The target is an antitoxin Xre/MbcA/ParS-like toxin-binding domain-containing protein from Marinobacter, possibly just one domain of it.

Target sequence: MSQAKRWVTGVTDVNEEEVVAELREQVYREVVALWEGDKANADRWLSSPIRALGDRTPISMMETKPELQKIRSLIDKWQRGAVS

Starting nanobody, numbered sequentially along the chain: DVQLQESGGGSVQAGGSLTLSCTASGLVSDFNSIGWYRQAPGKERELIATIFDGGLAIYKDSVQGRFIITRDNTGDNTKSTVTLQMNRLKPEDTAVYYCNTIDEALQRRTWGQGTRVTVSS

Co-folded model of the target and the binder:
Amino acid sequence: MSQAKRWVTGVTDVNEEEVVAELREQVYREVVALWEGDKANADRWLSSPIRALGDRTPISMMETKPELQKIRSLIDKWQRGAVS
Amino acid sequence: DVQLQESGGGSVQAGGSLTLSCTASGLVSDFNSIGWYRQAPGKERELIATIFDGGLAIYKDSVQGRFIITRDNTGDNTKSTVTLQMNRLKPEDTAVYYCNTIDEALQRRTWGQGTRVTVSS
């Protein structure tokens, strides 16, 4: 009969949670790349209060899409102008 | 390629503790994460914790300070054991708990079978 609609939607509840998980990995990879593969320094930066983020740690801002995008914007700013 | 198996679920009184484990193999990325999700009866599945291959962890506010996720990798990060220590359990922590990661070959998340946690008041 018409059960195919329910079955086709499967077990995926909220695409937003999977988007957050994806963005967490992308941000992590970008920060590690800033530190040239040095995961210890990347982890330290992620755990440090950052003035540009209102003295919040980046790790405390990795729960929602807007927060994760704010971190990415800061990284982009850094790469474009801070040290060159 | 990626295989995940959860274990350690069970029943406990409120205020108690449980330890969940997730064994992962076939990980192909140098920079991967393993997430813990839970789905309570009648609720949407929620992401409660993420741990990266270097050990840095992120927690949802509802479990921050009560749950501790740790990770032990072997080889070139193709295998991991992830542990979720759950303390000060509350009835609202009752759920089926799943670990997952992205399977790069399939371009989607791979899930374990889940392990049931019941917290009685």

All structures and binding changes here are computed from predicted interfaces, not measured.

## Candidate 1: D30Q/L56I

The binder's Asp30 in CDR1 only grazes target Lys39, while its Leu56 in CDR2 rests on target Leu46 and Ile59. The pair is predicted to be neutral, so the parent sequence stays. Gln30 finds no lasting partner. Ile56 keeps the hydrophobic contacts and adds packing and a backbone hydrogen bond with target Asp43, suggesting that this patch accepts a similarly sized aliphatic residue.

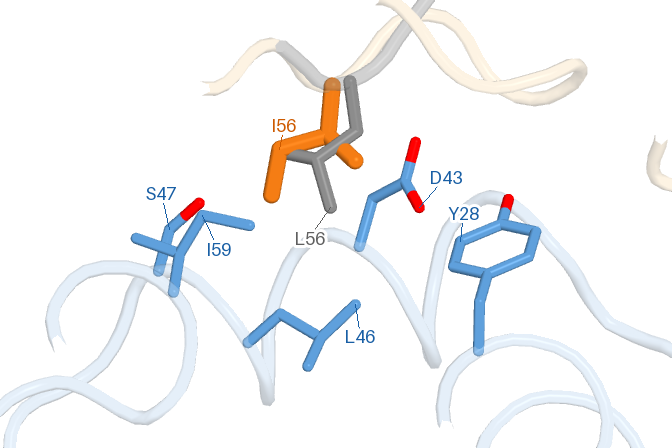
L56I beside target Asp43, Leu46 and Ile59, with the old side chain gray, the new one orange and target residues blue. Only one of the repeated predictions is pictured each time, with dashes for its possible hydrogen bonds; the text counts only contacts that most of the models share.

## Candidate 2: I58T

Binder Ile58 in CDR2 lies against target Arg24, Ile59 and Met62. With threonine there, the candidate ranks worse and is dropped. It cannot be placed reliably on the target, perhaps because the smaller, more polar side chain fits this largely hydrophobic site poorly.

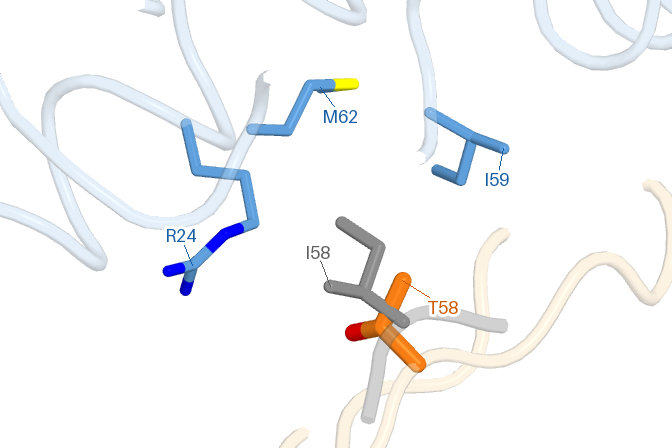
I58T with target Arg24, Ile59 and Met62.

## Candidate 3: N32W

Asn32 in the binder's CDR1 makes marginal contact with target Glu25. Tryptophan gives a better predicted binder, which becomes the parent sequence. Trp32 itself only brushes target Glu25 and Arg29, so its own contacts hardly explain the gain. Elsewhere, binder Leu47 gains packing against target Glu17, and binder Glu104 against target Arg29.

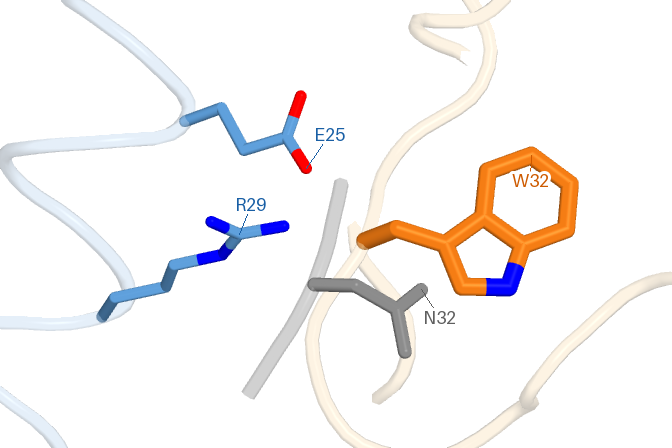
N32W near target Glu25 and Arg29.

## Candidate 4: G54V/Q107E

The backbone of binder Gly54 in CDR2 hydrogen-bonds to target Tyr28, and binder Gln107 in CDR3 touches target Ala4. Together the mutations are predicted to be deleterious and are not kept. The binding mode becomes uncertain. Valine may restrict a backbone that needs glycine's freedom, or the added negative charge may be unwelcome.

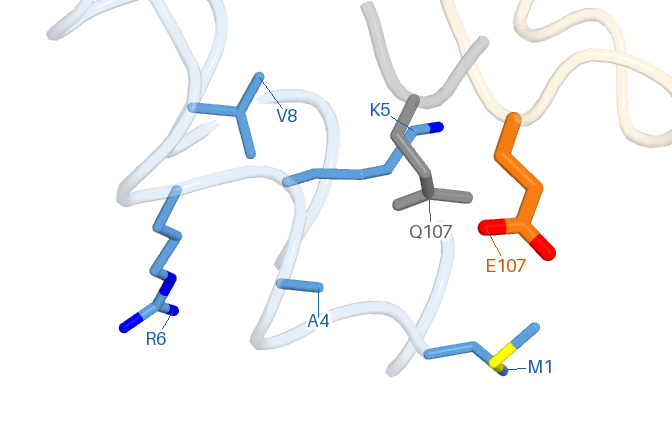
Q107E among target Ala4, Lys5 and Arg6.

## Candidate 5: D53V/E104L/R109S

All three binder residues start in salt bridges: Asp53 in CDR2 with target Lys39, and Glu104 and Arg109 in CDR3 with target Arg29 and Glu25, respectively. Arg109 also touches target Ala21 and hydrogen-bonds to its backbone. The candidate ranks far better and takes over as the parent sequence.

Val53 now sits against target Tyr28 and Lys39, Leu104 covers target Glu25, Gln26 and Arg29, and Ser109 has no consistent contact. Binder Tyr37 and Ile102 gain packing with target Glu18 and Ala21, respectively, while binder Gly54 loses its hydrogen bond. Burying the carbon-rich stems of charged side chains may be worth more here than exposed salt bridges, though no single mutation can be credited.

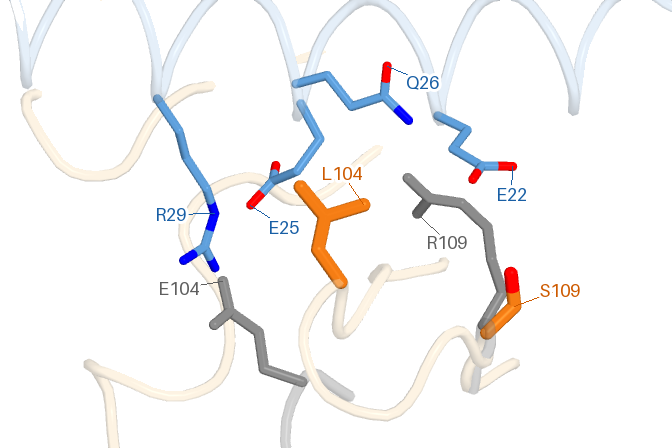
E104L/R109S with target Glu22, Glu25, Gln26 and Arg29, the old binder superposed on the new pose.

## Candidate 6: F52Y/G54L

In CDR2, binder Phe52 contacts target Tyr28 and Met62, while Gly54 skims target Tyr28 and Asp43. This is a much poorer predicted binder, and the parent sequence stands. Tyr52 meets target Arg24 and Tyr28 but leaves Met62, and Leu54 reaches target Lys39 and Ala40. Binder Trp32 loses a backbone hydrogen bond to target Glu25, and binder Leu47 its packing with target Glu17. The extra bulk may unseat the loop.

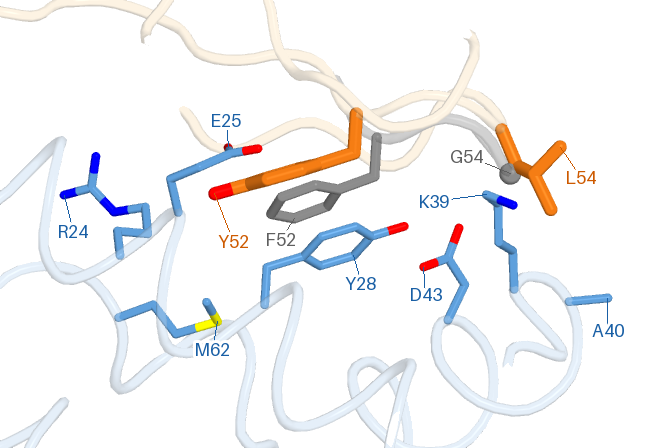
F52Y/G54L with target Arg24, Tyr28, Lys39, Ala40 and Met62.

## Candidate 7: S33G/I102L

Binder Ser33 in CDR1 hydrogen-bonds to target Glu25 through both backbone and side chain, and binder Ile102 in CDR3 leans on target Ala21 and Glu22. The candidate ranks far worse and is discarded. No dependable complex emerges. Losing the serine hydroxyl is a plausible cause, although leucine's different branching could contribute.

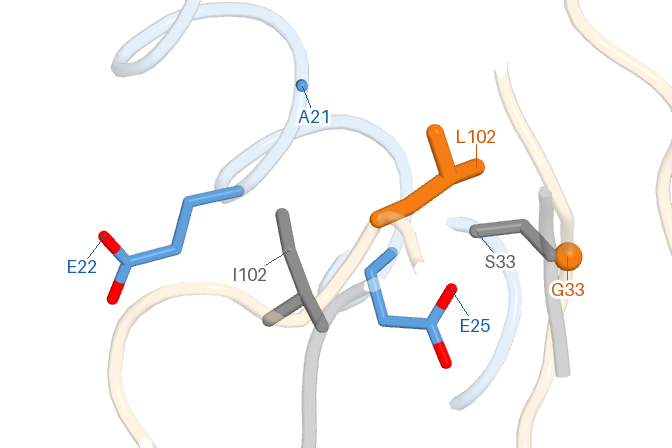
S33G/I102L near target Ala21, Glu22 and Glu25, overlaid on the parent's pose.

## Candidate 8: S33Y/F52V/V53I

Binder Ser33 bonds to target Glu25, while in CDR2 Phe52 and Val53 both meet target Tyr28 and also reach Met62 and Lys39, respectively. Changing all three is predicted to be strongly deleterious, so none is retained. The model cannot settle on a placement. Tyrosine may crowd the serine's site while valine underfills the phenylalanine's.

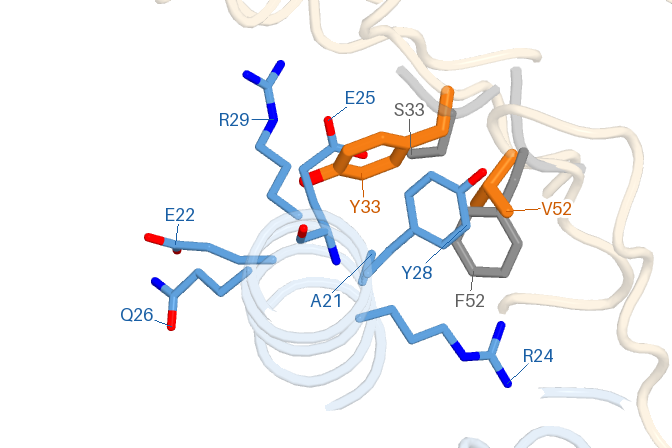
S33Y/F52V around target Arg24, Glu25 and Tyr28, overlaid on the parent's pose.

## Candidate 9: S29R/W32F/S33F

In the binder's CDR1, Ser29 is just within reach of target Arg29. Trp32 by now lies across target Tyr28, Arg29 and Val32 and, like Ser33, hydrogen-bonds to target Glu25. A far poorer predicted binder results and is set aside. Its pose is unreliable, possibly through repulsion between the arginines, a smaller ring at 32 or a bulky residue without a hydroxyl at 33.

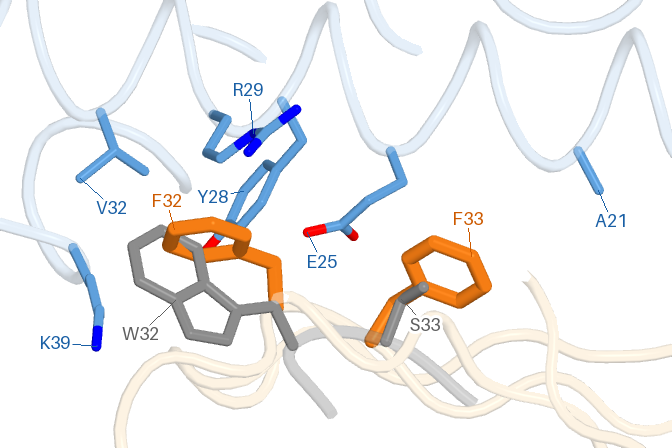
W32F/S33F with target Glu25, Tyr28, Arg29 and Val32.

## Candidate 10: L56Y/I58L

Binder Leu56 covers target Asp43, Leu46 and Ile59, next to Ile58 on target Arg24, Ile59 and Met62. This CDR2 pair ranks much worse, leaving the parent sequence unchanged. No trustworthy pose is found. Both replacements can pack hydrophobically, so the patch probably selects for shape as well.

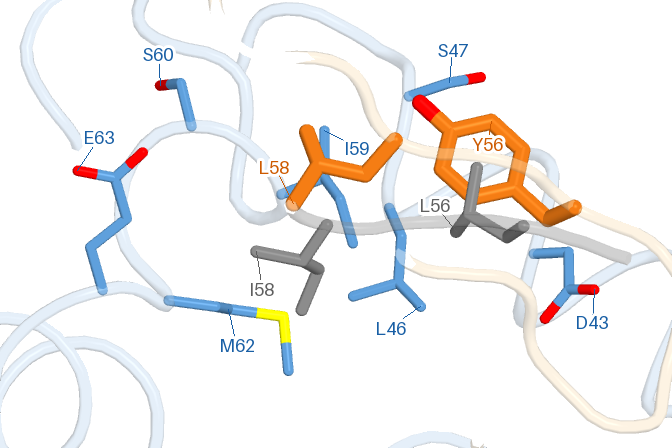
L56Y/I58L beside target Asp43, Leu46, Ile59 and Met62.

## Candidate 11: W32D/T50E

Binder Trp32 spans target Tyr28, Arg29 and Val32, its backbone bonded to Glu25, and binder Thr50 in CDR2 hydrogen-bonds to target Arg24. The two acids are predicted to be highly deleterious and are rejected.

Asp32 and Glu50 form salt bridges with target Arg29 and Arg24, respectively, but Glu50 also lies close to the like-charged target Glu25. The tryptophan's packing is gone, as is that of binder Leu47 with target Glu17 and binder Ile58 with target Met62. Charge pairing again seems a weak substitute for buried surface.

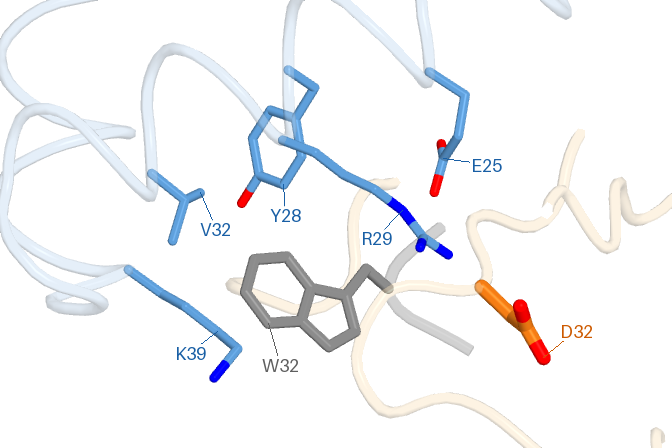
W32D with target Glu25, Tyr28, Arg29 and Val32.

## Candidate 12: I58R

Binder Ile58 nestles among target Arg24, Ile59 and Met62. Arginine makes a far poorer predicted binder and is not adopted. Its docking is uncertain, but a long cation beside target Arg24 is a likely mismatch. With the threonine and leucine results, this suggests a site suited to isoleucine's size and branching.

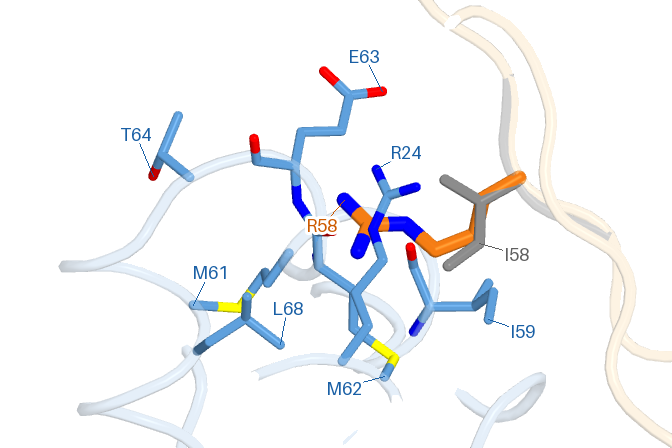
I58R near target Arg24, Ile59 and Met62, overlaid on the parent's pose.

## Candidate 13: S33K

Binder Ser33 is hydrogen-bonded to target Glu25. The lysine variant ranks far worse, so serine stays. Although lysine could in principle pair with the glutamate, no convincing complex forms. Considering glycine, tyrosine and phenylalanine too, the site appears to need a short hydrogen-bond donor, though only lysine is tested alone.

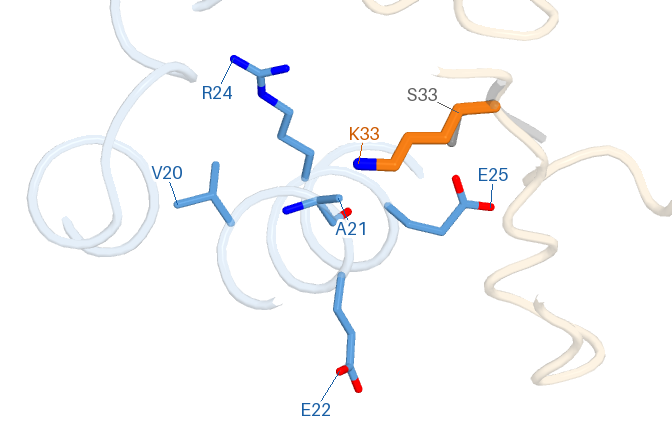
S33K near target Ala21, Arg24 and Glu25, overlaid on the parent's pose.

## Candidate 14: D30E/Q107R

Neither binder Asp30 in CDR1 nor Gln107 in CDR3 holds a persistent target contact in the parent sequence. The mutations are predicted to be beneficial and are both carried forward.

Glu30 forms a salt bridge with target Lys39. Arg107 forms one with target Glu22 and makes a backbone-to-backbone hydrogen bond with target Trp7. Binder Trp32 trades its backbone bond to target Glu25 for packing. These longer side chains probably help by reaching opposite charges without giving up hydrophobic contact.

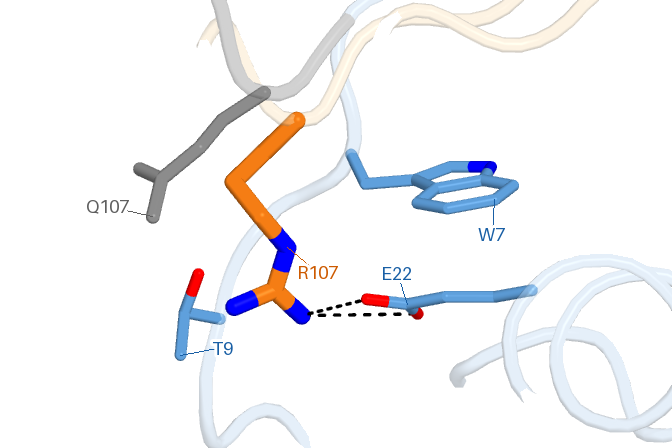
Q107R with target Trp7, Thr9 and Glu22.

## Candidate 15: W32V/F52M

Binder Trp32 now contacts target Glu25, Tyr28, Arg29, Val32 and Lys39, while Phe52 contacts target Arg24, Tyr28 and Met62. Replacing both aromatics gives a much poorer predicted binder, which is dropped.

The pose shifts. Val32 loses regular contact, and Met52 touches target Arg24, Glu25 and Tyr28 but not Met62. Binder Tyr37 and Ser109 find new partners, but binder Leu47 loses packing with target Glu17 and Ala21, and binder Thr50 its hydrogen bond to target Arg24. The rings may help fix the binder's orientation.

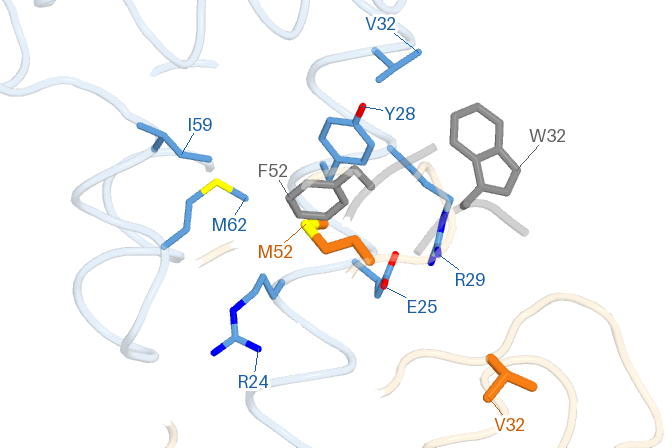
W32V/F52M with target Arg24, Tyr28, Arg29, Val32 and Met62.

## Candidate 16: W32Q

Only binder Trp32 changes, with its broad footprint from target Glu25 to Lys39. The candidate ranks worse and tryptophan is retained. Gln32 makes just a backbone hydrogen bond to target Glu25. Binder Glu30 picks up packing with target Lys39, and binder Phe31 with target Arg29 and Val32, but they apparently cannot fully replace the large indole ring.

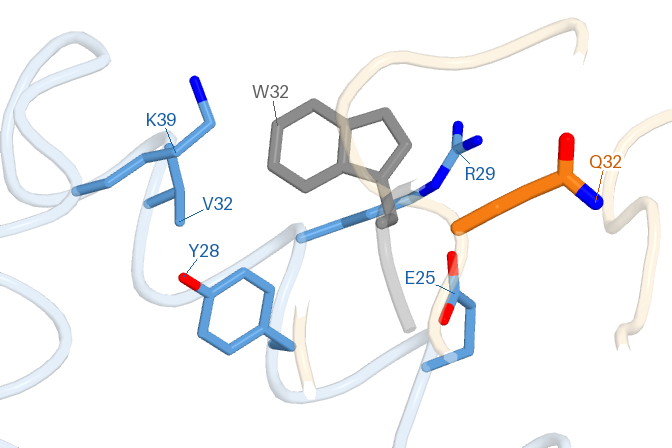
W32Q with target Glu25, Tyr28, Arg29, Val32 and Lys39.

## Candidate 17: R107G

Binder Arg107 links to target Glu22 by charge and to target Trp7 through the backbone. Glycine is predicted to be deleterious and is not kept. It only grazes Trp7. Binder Ile102 gains contact with target Glu22, but the salt bridge of binder Glu30 disappears, along with some packing by binder Trp32 and Thr50. Arginine therefore seems to help in its own right, perhaps by steadying the whole pose.

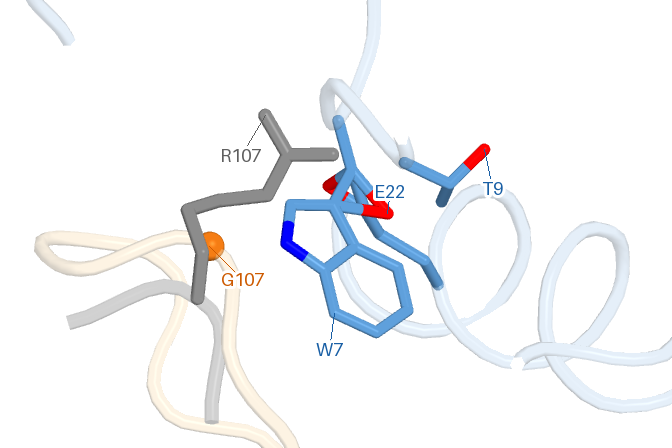
R107G with target Trp7, Thr9 and Glu22.

## Candidate 18: L56G/A57L

In CDR2, binder Leu56 rests against target Asp43, Leu46 and Ile59, while Ala57 has only slight contact with Ile59. The candidate ranks far worse and is discarded. Its placement is undetermined, but a leucine at 57 probably cannot cover the patch vacated at 56.

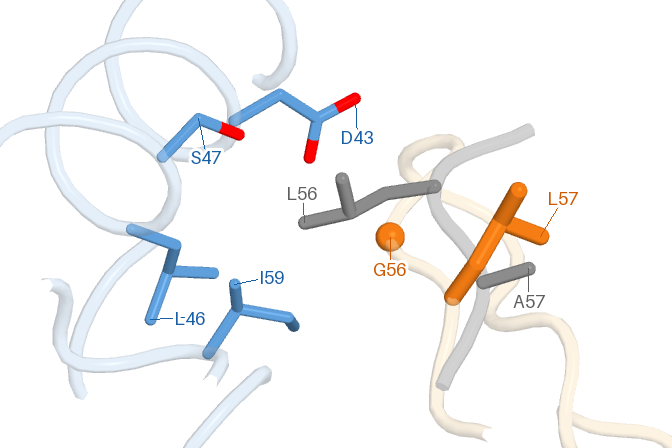
L56G/A57L near target Asp43, Leu46 and Ile59, overlaid on the parent's pose.

## What the predictions favor

The best design is candidate 14, which carries D30E/N32W/D53V/E104L/Q107R/R109S. It ranks far better than the start and has a confidently predicted interface.

Final sequence: DVQLQESGGGSVQAGGSLTLSCTASGLVSEFWSIGWYRQAPGKERELIATIFVGGLAIYKDSVQGRFIITRDNTGDNTKSTVTLQMNRLKPEDTAVYYCNTIDLALRRSTWGQGTRVTVSS

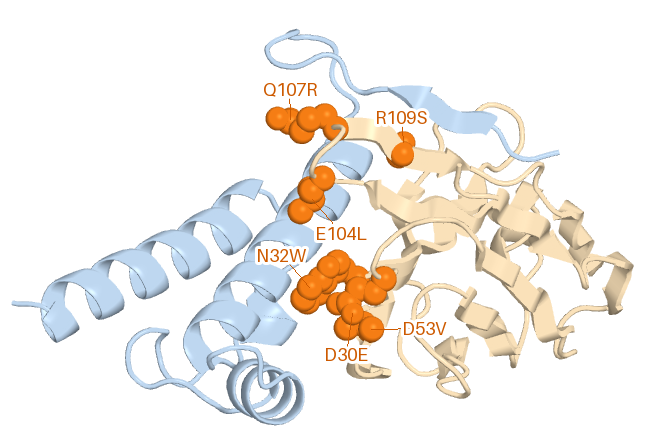
The final complex, with the target pale blue, the binder pale orange and the mutated side chains as orange spheres.

The predictions favor hydrophobic cover over the target's helical face around Arg24, Glu25, Tyr28 and Arg29. On the binder, that means tryptophan at 32 and phenylalanine at 52, supported by Val53 and Leu104, which are only tested together with Ser109. The target's Leu46, Ile59 and Met62 patch favors leucine or isoleucine at binder position 56 and isoleucine at 58.

Among polar contacts, the models favor a small hydroxyl at binder position 33 for target Glu25, and arginine at 107 for target Glu22. Binder Glu30 and Thr50 pair with target Lys39 and Arg24, though neither is tested alone. Binder Arg107, Ser109 and Trp111 also bond backbone to backbone with target Trp7, Lys5 and Gln3, while framework Leu47 and Lys60 hold target Glu17.

The changes to avoid, by these predictions, are shrinking binder Trp32, replacing Ser33 or Ile58, and trading packing for salt bridges. Enlarging Gly54, altering Phe52 and making drastic size changes at 56 also look unfavorable, although that evidence comes only from combined mutations.